The target is an archaeal DUF3368 domain-containing protein.

Target sequence: MIVLDTDFFSSFFKIVRLDLILDVTGEERLVIPETVYDELKRTSFFDEILLKMAFSEDEVSEERYILVKKVDLSICDNFIDLKEITSLGKGELGCIVLAKEHGAVILISDRHARQIARDKKLKAISIPTFLLRYKRERKISVEEVKGIIKDLREKDFYAFSKEVEEELLR

Starting minibinder sequence: GRRGMDDADALADAKDAVLYVAGKRTLAHPDPDRARRAFDAFTAALRRATSISEIQQAFRDFQDRLR

Computed backbone of the complex, before any changes:
């Protein structure tokens, strides 16, 4: 299971590369928690994303490949404390709880949220780490990575450090 | 990314997160009238909160009311 936070999801949606995540992971669907769904409702592109959403396992298809999952907070009473809850957004909180519930890998942009997930023994991956991994696995070509870097800069105002960009393009 | 958000953004995100948790616990509580009163008191306190510490205290008070 692959769970995305709002920022990671939005970055790949804006560059029209949510399909790449499915292709390189071999997953049939992307998962977002209900809290990420709630955050996406506030975006200018929500109506377009909604057409691709499934709200139950039965609705999942090639056309409806974004599964919105409810978050079971009963599992977090002994897992995440009030200090951690107040240091996160609700989208990030939902991702961490779903990952604990289902053993999911989290695609998550915020460094603080990613560190909390890792401290809890969850697998949390940033955009640079995602691209590096699948380039090294030869599932993304260097030419494709060049296009993604350009598109993220132009369409999401996302920039890599010089050191990371050099490694991505090696 | 969401790294390095300013204090106002961090405050809003924290309020959003505890509101989400409190709402789910309110809906799950076996005494709906008591839970609603606790939630209403919580949202009033949260509206006044201007620090993470005040948000955390408001949430602890909410939890205590539901015990």
């Amino acid at each position: 299971m692959i769970v995305l936070d709002t920022d990671f999801f939005s970055s790949f949606f804006k560059i029209v590369r949510l399909d790449l995540i499915l292709d390189v992971t071999g997953e049939e669907r992307l998962v977002i928690p209900e809290t990420v769904y709630d955050e996406l409702k506030r975006t200018s592109f929500f109506d377009e994303i909604l057409l691709k959403m499934a709200f139950s396992e039965d609705e999942v298809s090639e056309e409806r490949y974004i599964l919105v999952k409810k978050v079971d907070l009963s599992i977090c009473d002994n897992f995440i404390d009030l200090k951690e809850i107040t240091s996160l957004g609700k989208g990030e909180l939902g991702c961490i709880v779903l990952a604990k519930e289902h053993g999911a890998v989290i695609l998550i942009s915020d460094r603080h949220a990613r560190q909390i997930a890792r401290d809890k023994k969850l697998k949390a991956i940033s955009i640079p780490t995602f691209l590096l991994r699948y380039k090294r696995e030869r599932k993304i070509s260097v030419e494709e990575v060049k296009g993604i870097i350009k598109d993220l800069r132009e369409k999401d105002f996302y920039a890599f450090s010089k050191e990371v960009e050099e490694e991505l393009l090696r | 990314g969401r790294r390095g958000m300013d204090d106002a953004d961090a405050l809003a995100d924290a309020k959003d997160a505890v509101l989400y948790v409190a709402g789910k616990r309110t809906l799950a509580h076996p005494d709906p009238d008591r839970a609603r009163r606790a939630f209403d008191a919580f949202t009033a306190a949260l509206r006044r909160a201007t620090s993470i510490s005040e948000i955390q205290q408001a949430f602890r008070d909410f939890q205590d009311r539901l015990r």

All structures and binding effects here are computed, and would need confirming by experiment.

Is predicted binding gained or reduced when the starting binder takes D to L at position 13 and D to P at position 16?

Result: Reduced, sharply. In the binder's first helix, D13 grazes target L88 and G89 while D16 rests against target K90. The variant has no reliable pose. Proline may disrupt the helix, but this round cannot separate the two mutations. The starting design remains the incumbent, the best so far.

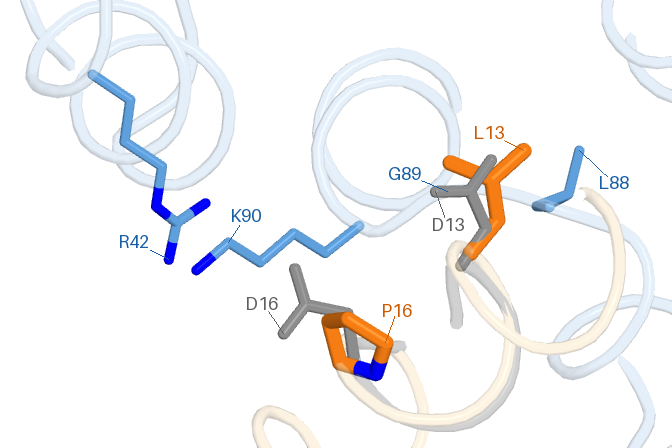
Binder D to L at 13 and D to P at 16, with old side chains gray, new ones orange, and target R42, L88, G89 and K90 blue. Only one of the repeated predictions is pictured each time, with dashes for its possible hydrogen bonds; a bond that most other predictions lack is treated as absent in the text.

With D to Y at position 16, is the variant a stronger or weaker predicted binder than the incumbent?

Result: Stronger, and it becomes the incumbent. Binder Y16 keeps the contact with target K90 and adds L73, whose nonpolar surfaces plausibly suit an aromatic ring.

The pose also shifts, so the gain may not be purely local. Binder D9 forms a salt bridge with target R42, and binder D13 hydrogen-bonds to the target's K90 backbone while nearing its like-charged E39. Binder A17 leaves target I85, and binder Y20 loses its hold on target E34.

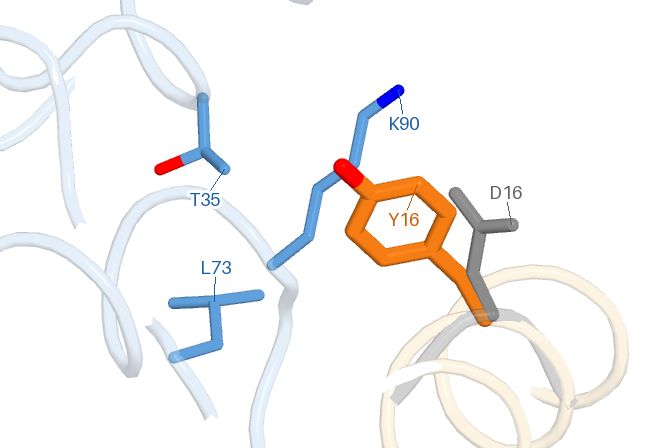
Binder D to Y at 16, with target T35, L73 and K90.

Does V to Y at position 21 rate as positive, negative or null for predicted affinity?

Result: Strongly negative, most likely. Binder V21 lies against target D77 in the shifted pose, and with tyrosine no convincing complex emerges. The ring is probably too large for the space.

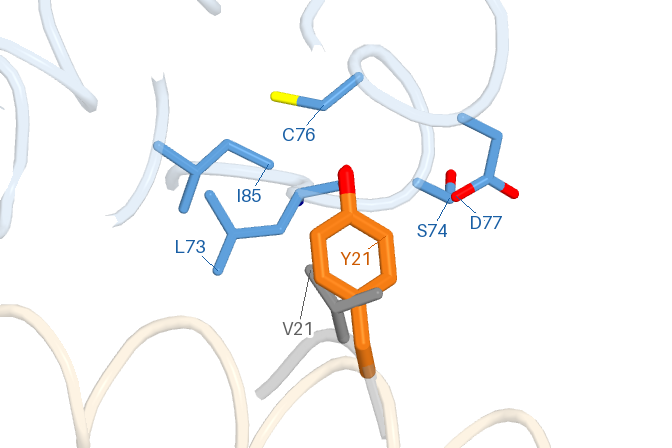
Binder V to Y at 21, with target L73, D77 and I85.

What's the binding outcome of D to Y at position 13?

Result: A large predicted reduction. Binder D13 nestles against target G89 and K90, while the tyrosine variant cannot be placed with confidence. Aspartate's compact shape and hydrogen bond to the target backbone seem to outweigh any repulsion from target E39.

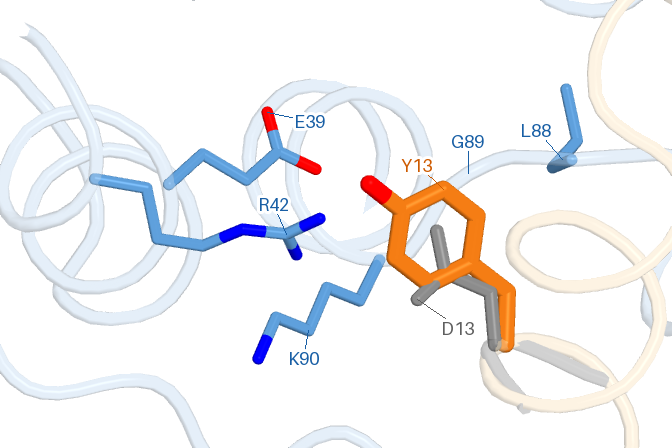
Binder D to Y at 13, with target E39, G89 and K90.

Is binding gained or reduced with D to L at position 13 plus Q to S at position 56?

Result: Greatly reduced in the prediction, with no dependable pose. Binder Q56, in the third helix, touches target L82 and T86 and hydrogen-bonds to the latter. Serine may be too short to do so, and leucine's side chain cannot replace the hydrogen bond from binder D13. Either loss could be responsible.

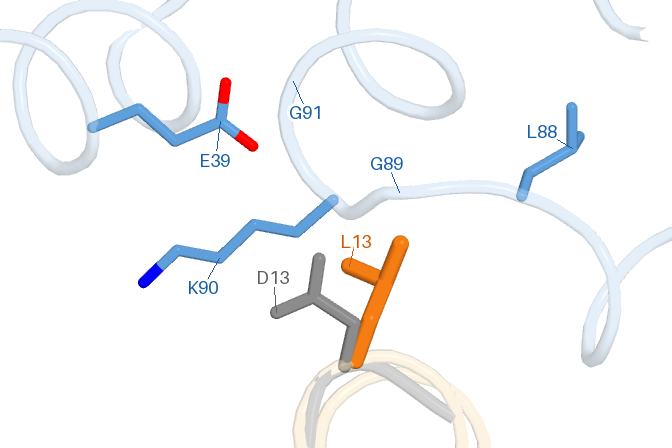
Binder D to L at 13, with target E39, G89 and K90.

Which better describes the variant with Q to H at position 56: a stronger binder than the incumbent, or a weaker one?

Result: A weaker one, as modelled. Like glutamine, histidine touches target L82 and hydrogen-bonds to target T86, and it also reaches target K83. The contacts don't explain the decline.

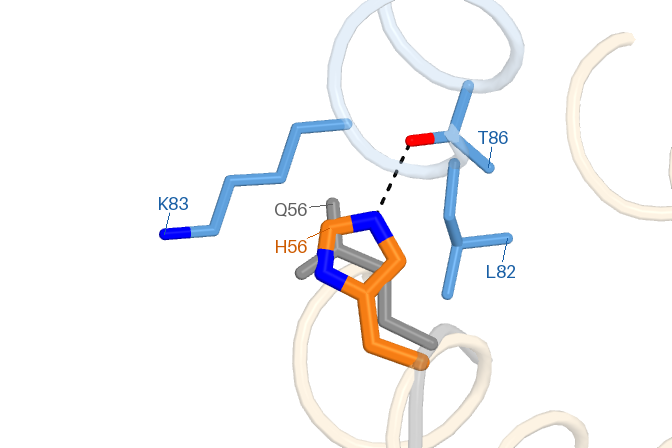
Binder Q to H at 56, with target L82, K83 and T86.

Is Y to A at position 20 positive, negative or null for computed affinity?

Result: Positive, most likely, and the mutation is kept. Binder Y20, in the first helix, lies along target D72, L73 and S74 and hydrogen-bonds to the target's V71 backbone. Alanine retains only L73 and S74, while binder R2 gains a salt bridge with target E39. Shedding the ring may let the binder settle more comfortably, even at the cost of a hydrogen bond.

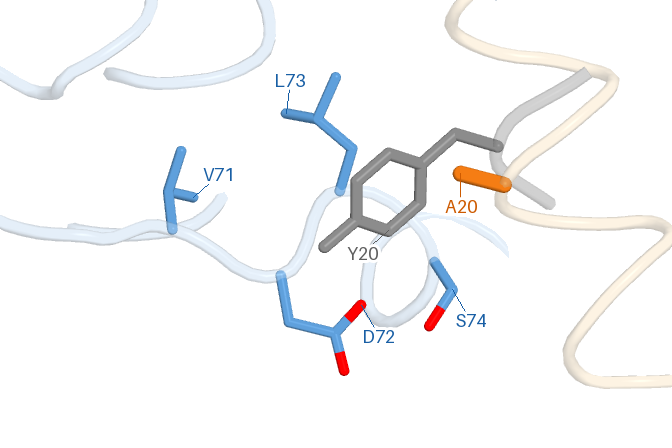
Binder Y to A at 20, with target V71, D72, L73 and S74.

What happens to binding with A to M at position 14 and K to I at position 24?

Result: A steep predicted drop. Along the first helix, binder A14 meets target T86 and binder K24 meets target S74, but the variant's placement is uncertain. Methionine may crowd the threonine, or isoleucine may suit the polar serine poorly.

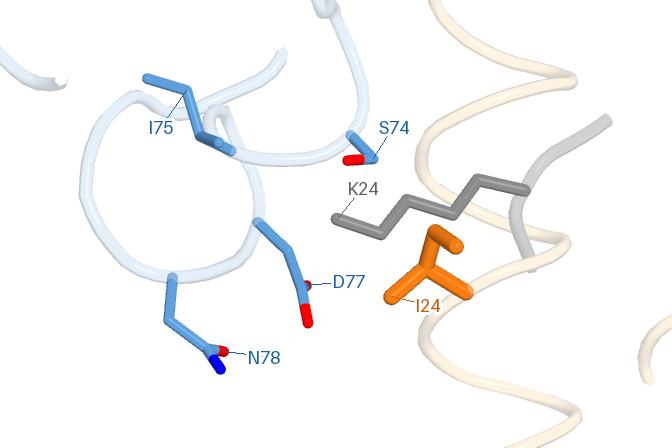
Binder K to I at 24, with target S74, D77 and N78.

Do D to S at position 6 and V to L at position 18 bring a gain or a reduction in binding?

Result: A predicted gain, and both carry forward. Binder V18, in the first helix, only brushes target L82, I85 and T86. Leucine, one carbon longer, sits firmly against this largely hydrophobic patch. Binder position 6, in a loop, makes no lasting target contact before or after.

Nearby, binder R3 gains a backbone hydrogen bond to target D7 and a salt bridge with target D156, though it approaches the target's positive K14. Better filling of the patch is a plausible explanation, but the loop mutation may also contribute.

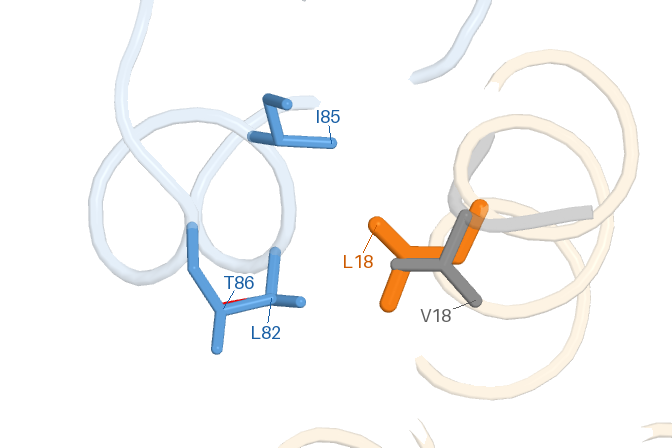
Binder V to L at 18, with target L82, I85 and T86.

Does A to L at position 14 make a stronger binder than the incumbent, or a weaker one?

Result: A far weaker one, by prediction. Binder A14 fits its methyl group against target T86, and leucine yields no trustworthy pose. With no other mutation involved, this suggests there is little room to spare.

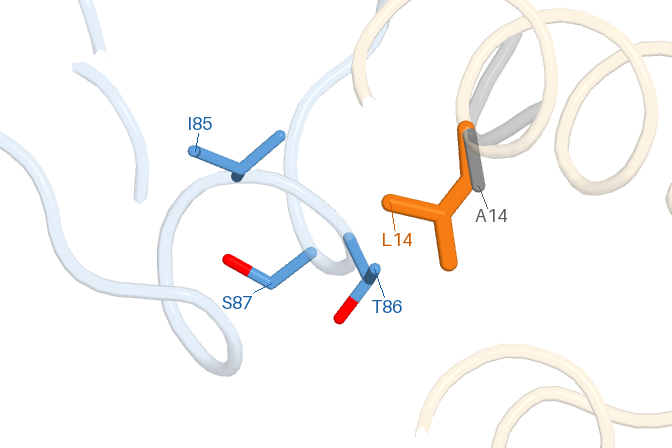
Binder A to L at 14, with target I85, T86 and S87.

How does Q to F at position 56 rate for expected affinity: positive, negative or null?

Result: Very negative, most likely. Binder Q56's contacts with target L82 and T86 give way to an unresolved binding mode. Phenylalanine is bulkier and cannot make the hydrogen bond. Since histidine keeps that bond and still falls short, glutamine's slim, flexible shape probably matters too.

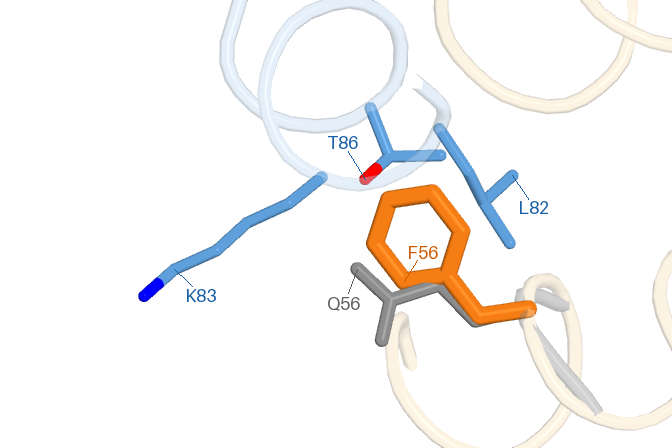
Binder Q to F at 56, with target L82, K83 and T86.

What's the binding outcome of L to P at position 18?

Result: A large computed reduction. Binder L18 covers target L82, I85 and T86, whereas the proline variant finds no clear position. Proline has less reach and lacks the backbone NH that helps hold a helix together, so both packing and fold may suffer.

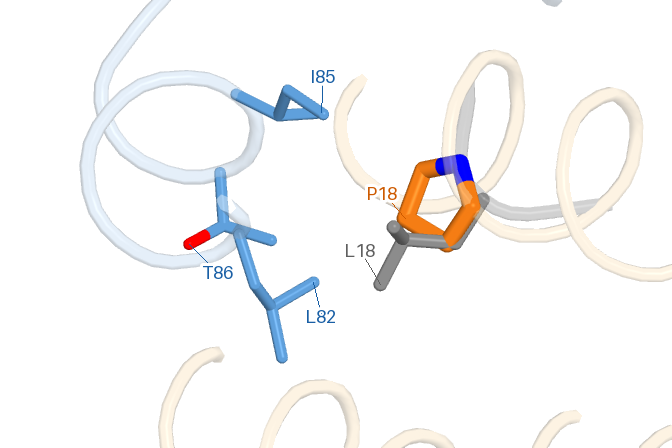
Binder L to P at 18, with target L82, I85 and T86.

Is binding gained or reduced with D to L at position 13 and A to T at position 14?

Result: Heavily reduced, as modelled, leaving no credible complex. Leucine removes the group with which binder D13 bonds to the backbone of target K90. Threonine adds a branch where binder A14 meets target T86. Either could hurt, and their shares are unknown.

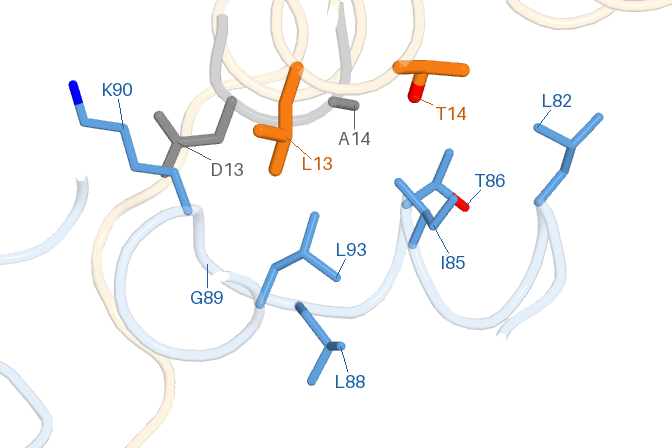
Binder D to L at 13 and A to T at 14, with target T86, G89 and K90.

Is the variant with R to H at position 2 a stronger or weaker binder than the incumbent?

Result: Neither; it is predicted to bind about equally, and the incumbent stays. In the binder's opening loop, R2 touches target E92 and D110 and hydrogen-bonds to the target's S87 backbone. Histidine gives up S87 and D110 but adds a hydrogen bond to E92, and both residues bond to target D7 through their own backbone. Binder R3 also gains a hydrogen bond to target S11 and moves clear of target K14. These trades may simply cancel.

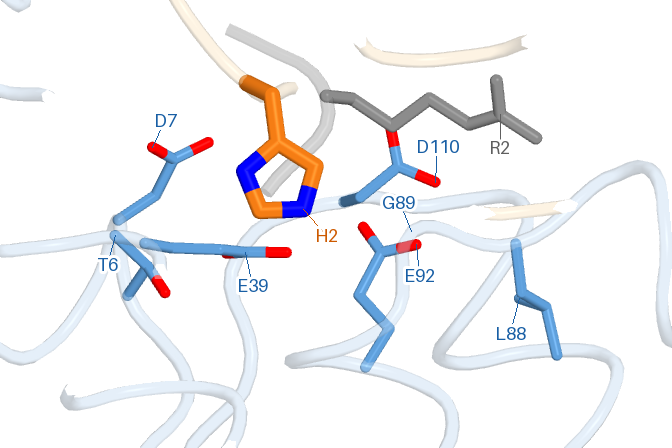
Binder R to H at 2, with target D7, E92 and D110.

Is L to Y at position 18 positive, negative or null for modelled affinity?

Result: Severely negative, most likely. Binder L18 fits against target L82, I85 and T86, but tyrosine produces no reliable arrangement. Its long, rigid ring and polar tip may be more than this patch can accommodate.

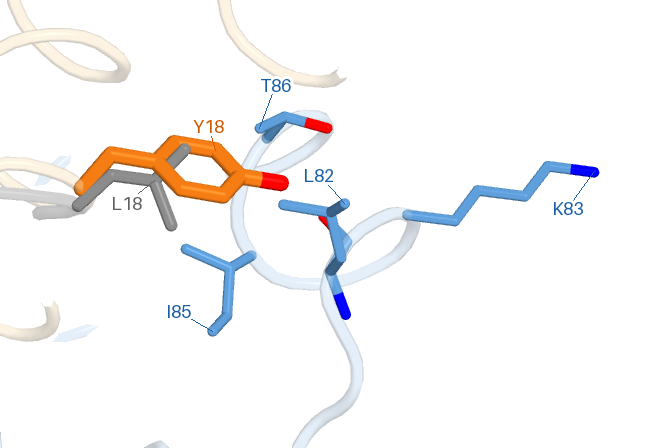
Binder L to Y at 18, with target L82, I85 and T86.

What happens to binding with Y to D at position 16 and L to V at position 18?

Result: A predicted reduction. Both mutations restore starting residues. Binder D16 forms a salt bridge with target K90 but loses target L73, and binder V18 only skims target L82, I85 and T86. The charge pair apparently cannot repay the combined loss of nonpolar contact.

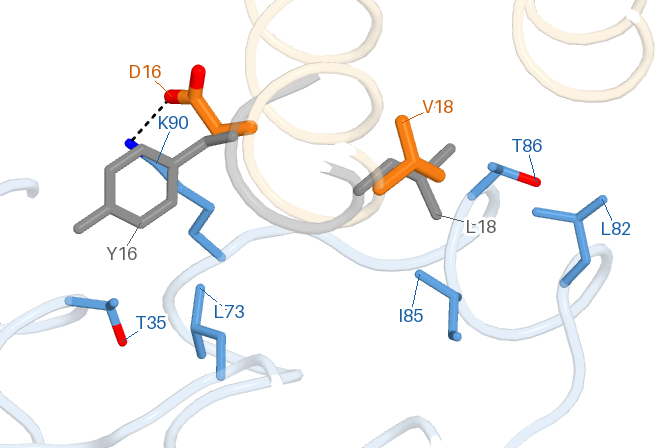
Binder Y to D at 16 and L to V at 18, with target L73, L82, I85, T86 and K90.

Is binding gained or reduced with A to Y at position 14?

Result: Reduced by a wide margin, in the prediction. Binder A14 tucks against target T86, and with tyrosine the pose becomes doubtful. As with leucine here, crowding is the likely cause.

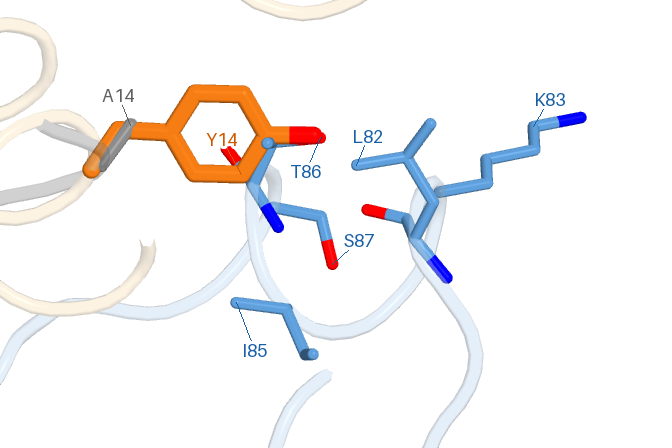
Binder A to Y at 14, with target I85, T86 and S87.

Does R to K at position 2 give a stronger binder than the incumbent, or a weaker one?

Result: Neither; expected binding is about the same, so arginine stays. Lysine keeps the positive charge but only leans on target D7, without arginine's hydrogen bonds or its contacts with target E92 and D110. Binder R3 again moves away from target K14. The particular contacts at position 2 seem to count for little.

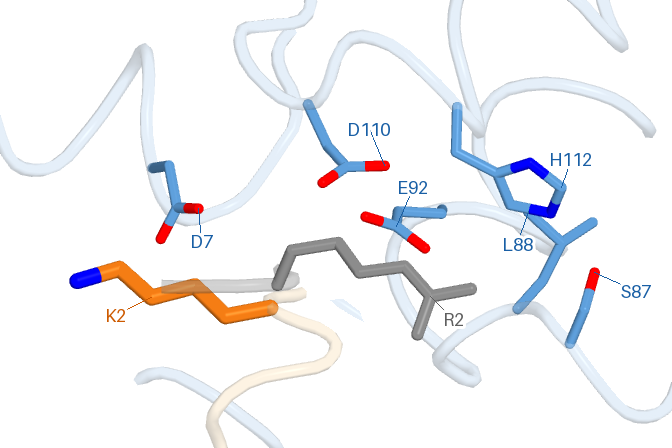
Binder R to K at 2, with target D7, S87, E92 and D110.

The best design overall carries D to S at position 6, D to Y at position 16, V to L at position 18 and Y to A at position 20. It has a confidently modelled interface and is predicted to bind far better than the start.

Its sequence: GRRGMSDADALADAKYALLAVAGKRTLAHPDPDRARRAFDAFTAALRRATSISEIQQAFRDFQDRLR

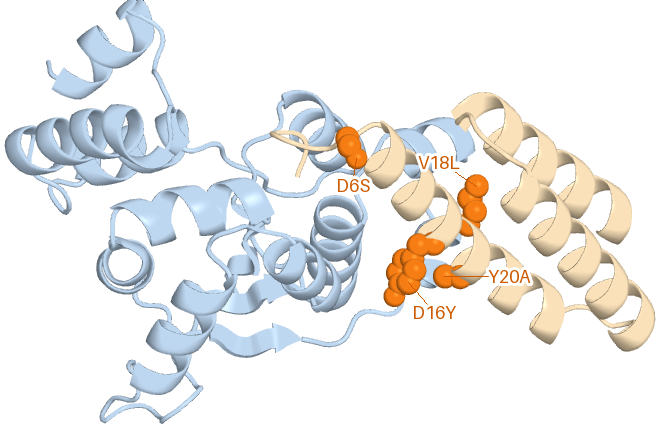
The whole final complex, with the target pale blue, the binder pale orange and side chains that differ from the start as orange spheres.

Against this target, the predictions favor well-sized nonpolar contacts along the binder's first helix: tyrosine at 16 against target L73 and K90, and probably leucine at 18 against target L82, I85 and T86. They favor small alanines at binder position 14, facing target T86, and at 20, beside target S74.

The preferred polar contacts are binder D13 to the backbone of target K90 and binder Q56 to target T86. Binder R25 and R3 form salt bridges with target D77 and D156 respectively, and binder F59 and R60 rest on target L82, though no round tests these four. Binder position 2 accepts arginine, histidine or lysine about equally.

The predictions argue against proline in the first helix, bulky residues at binder position 14, tyrosine at 13, 18 or 21, and histidine or phenylalanine at 56. Extra bulk appears to pay only where the target leaves room for it.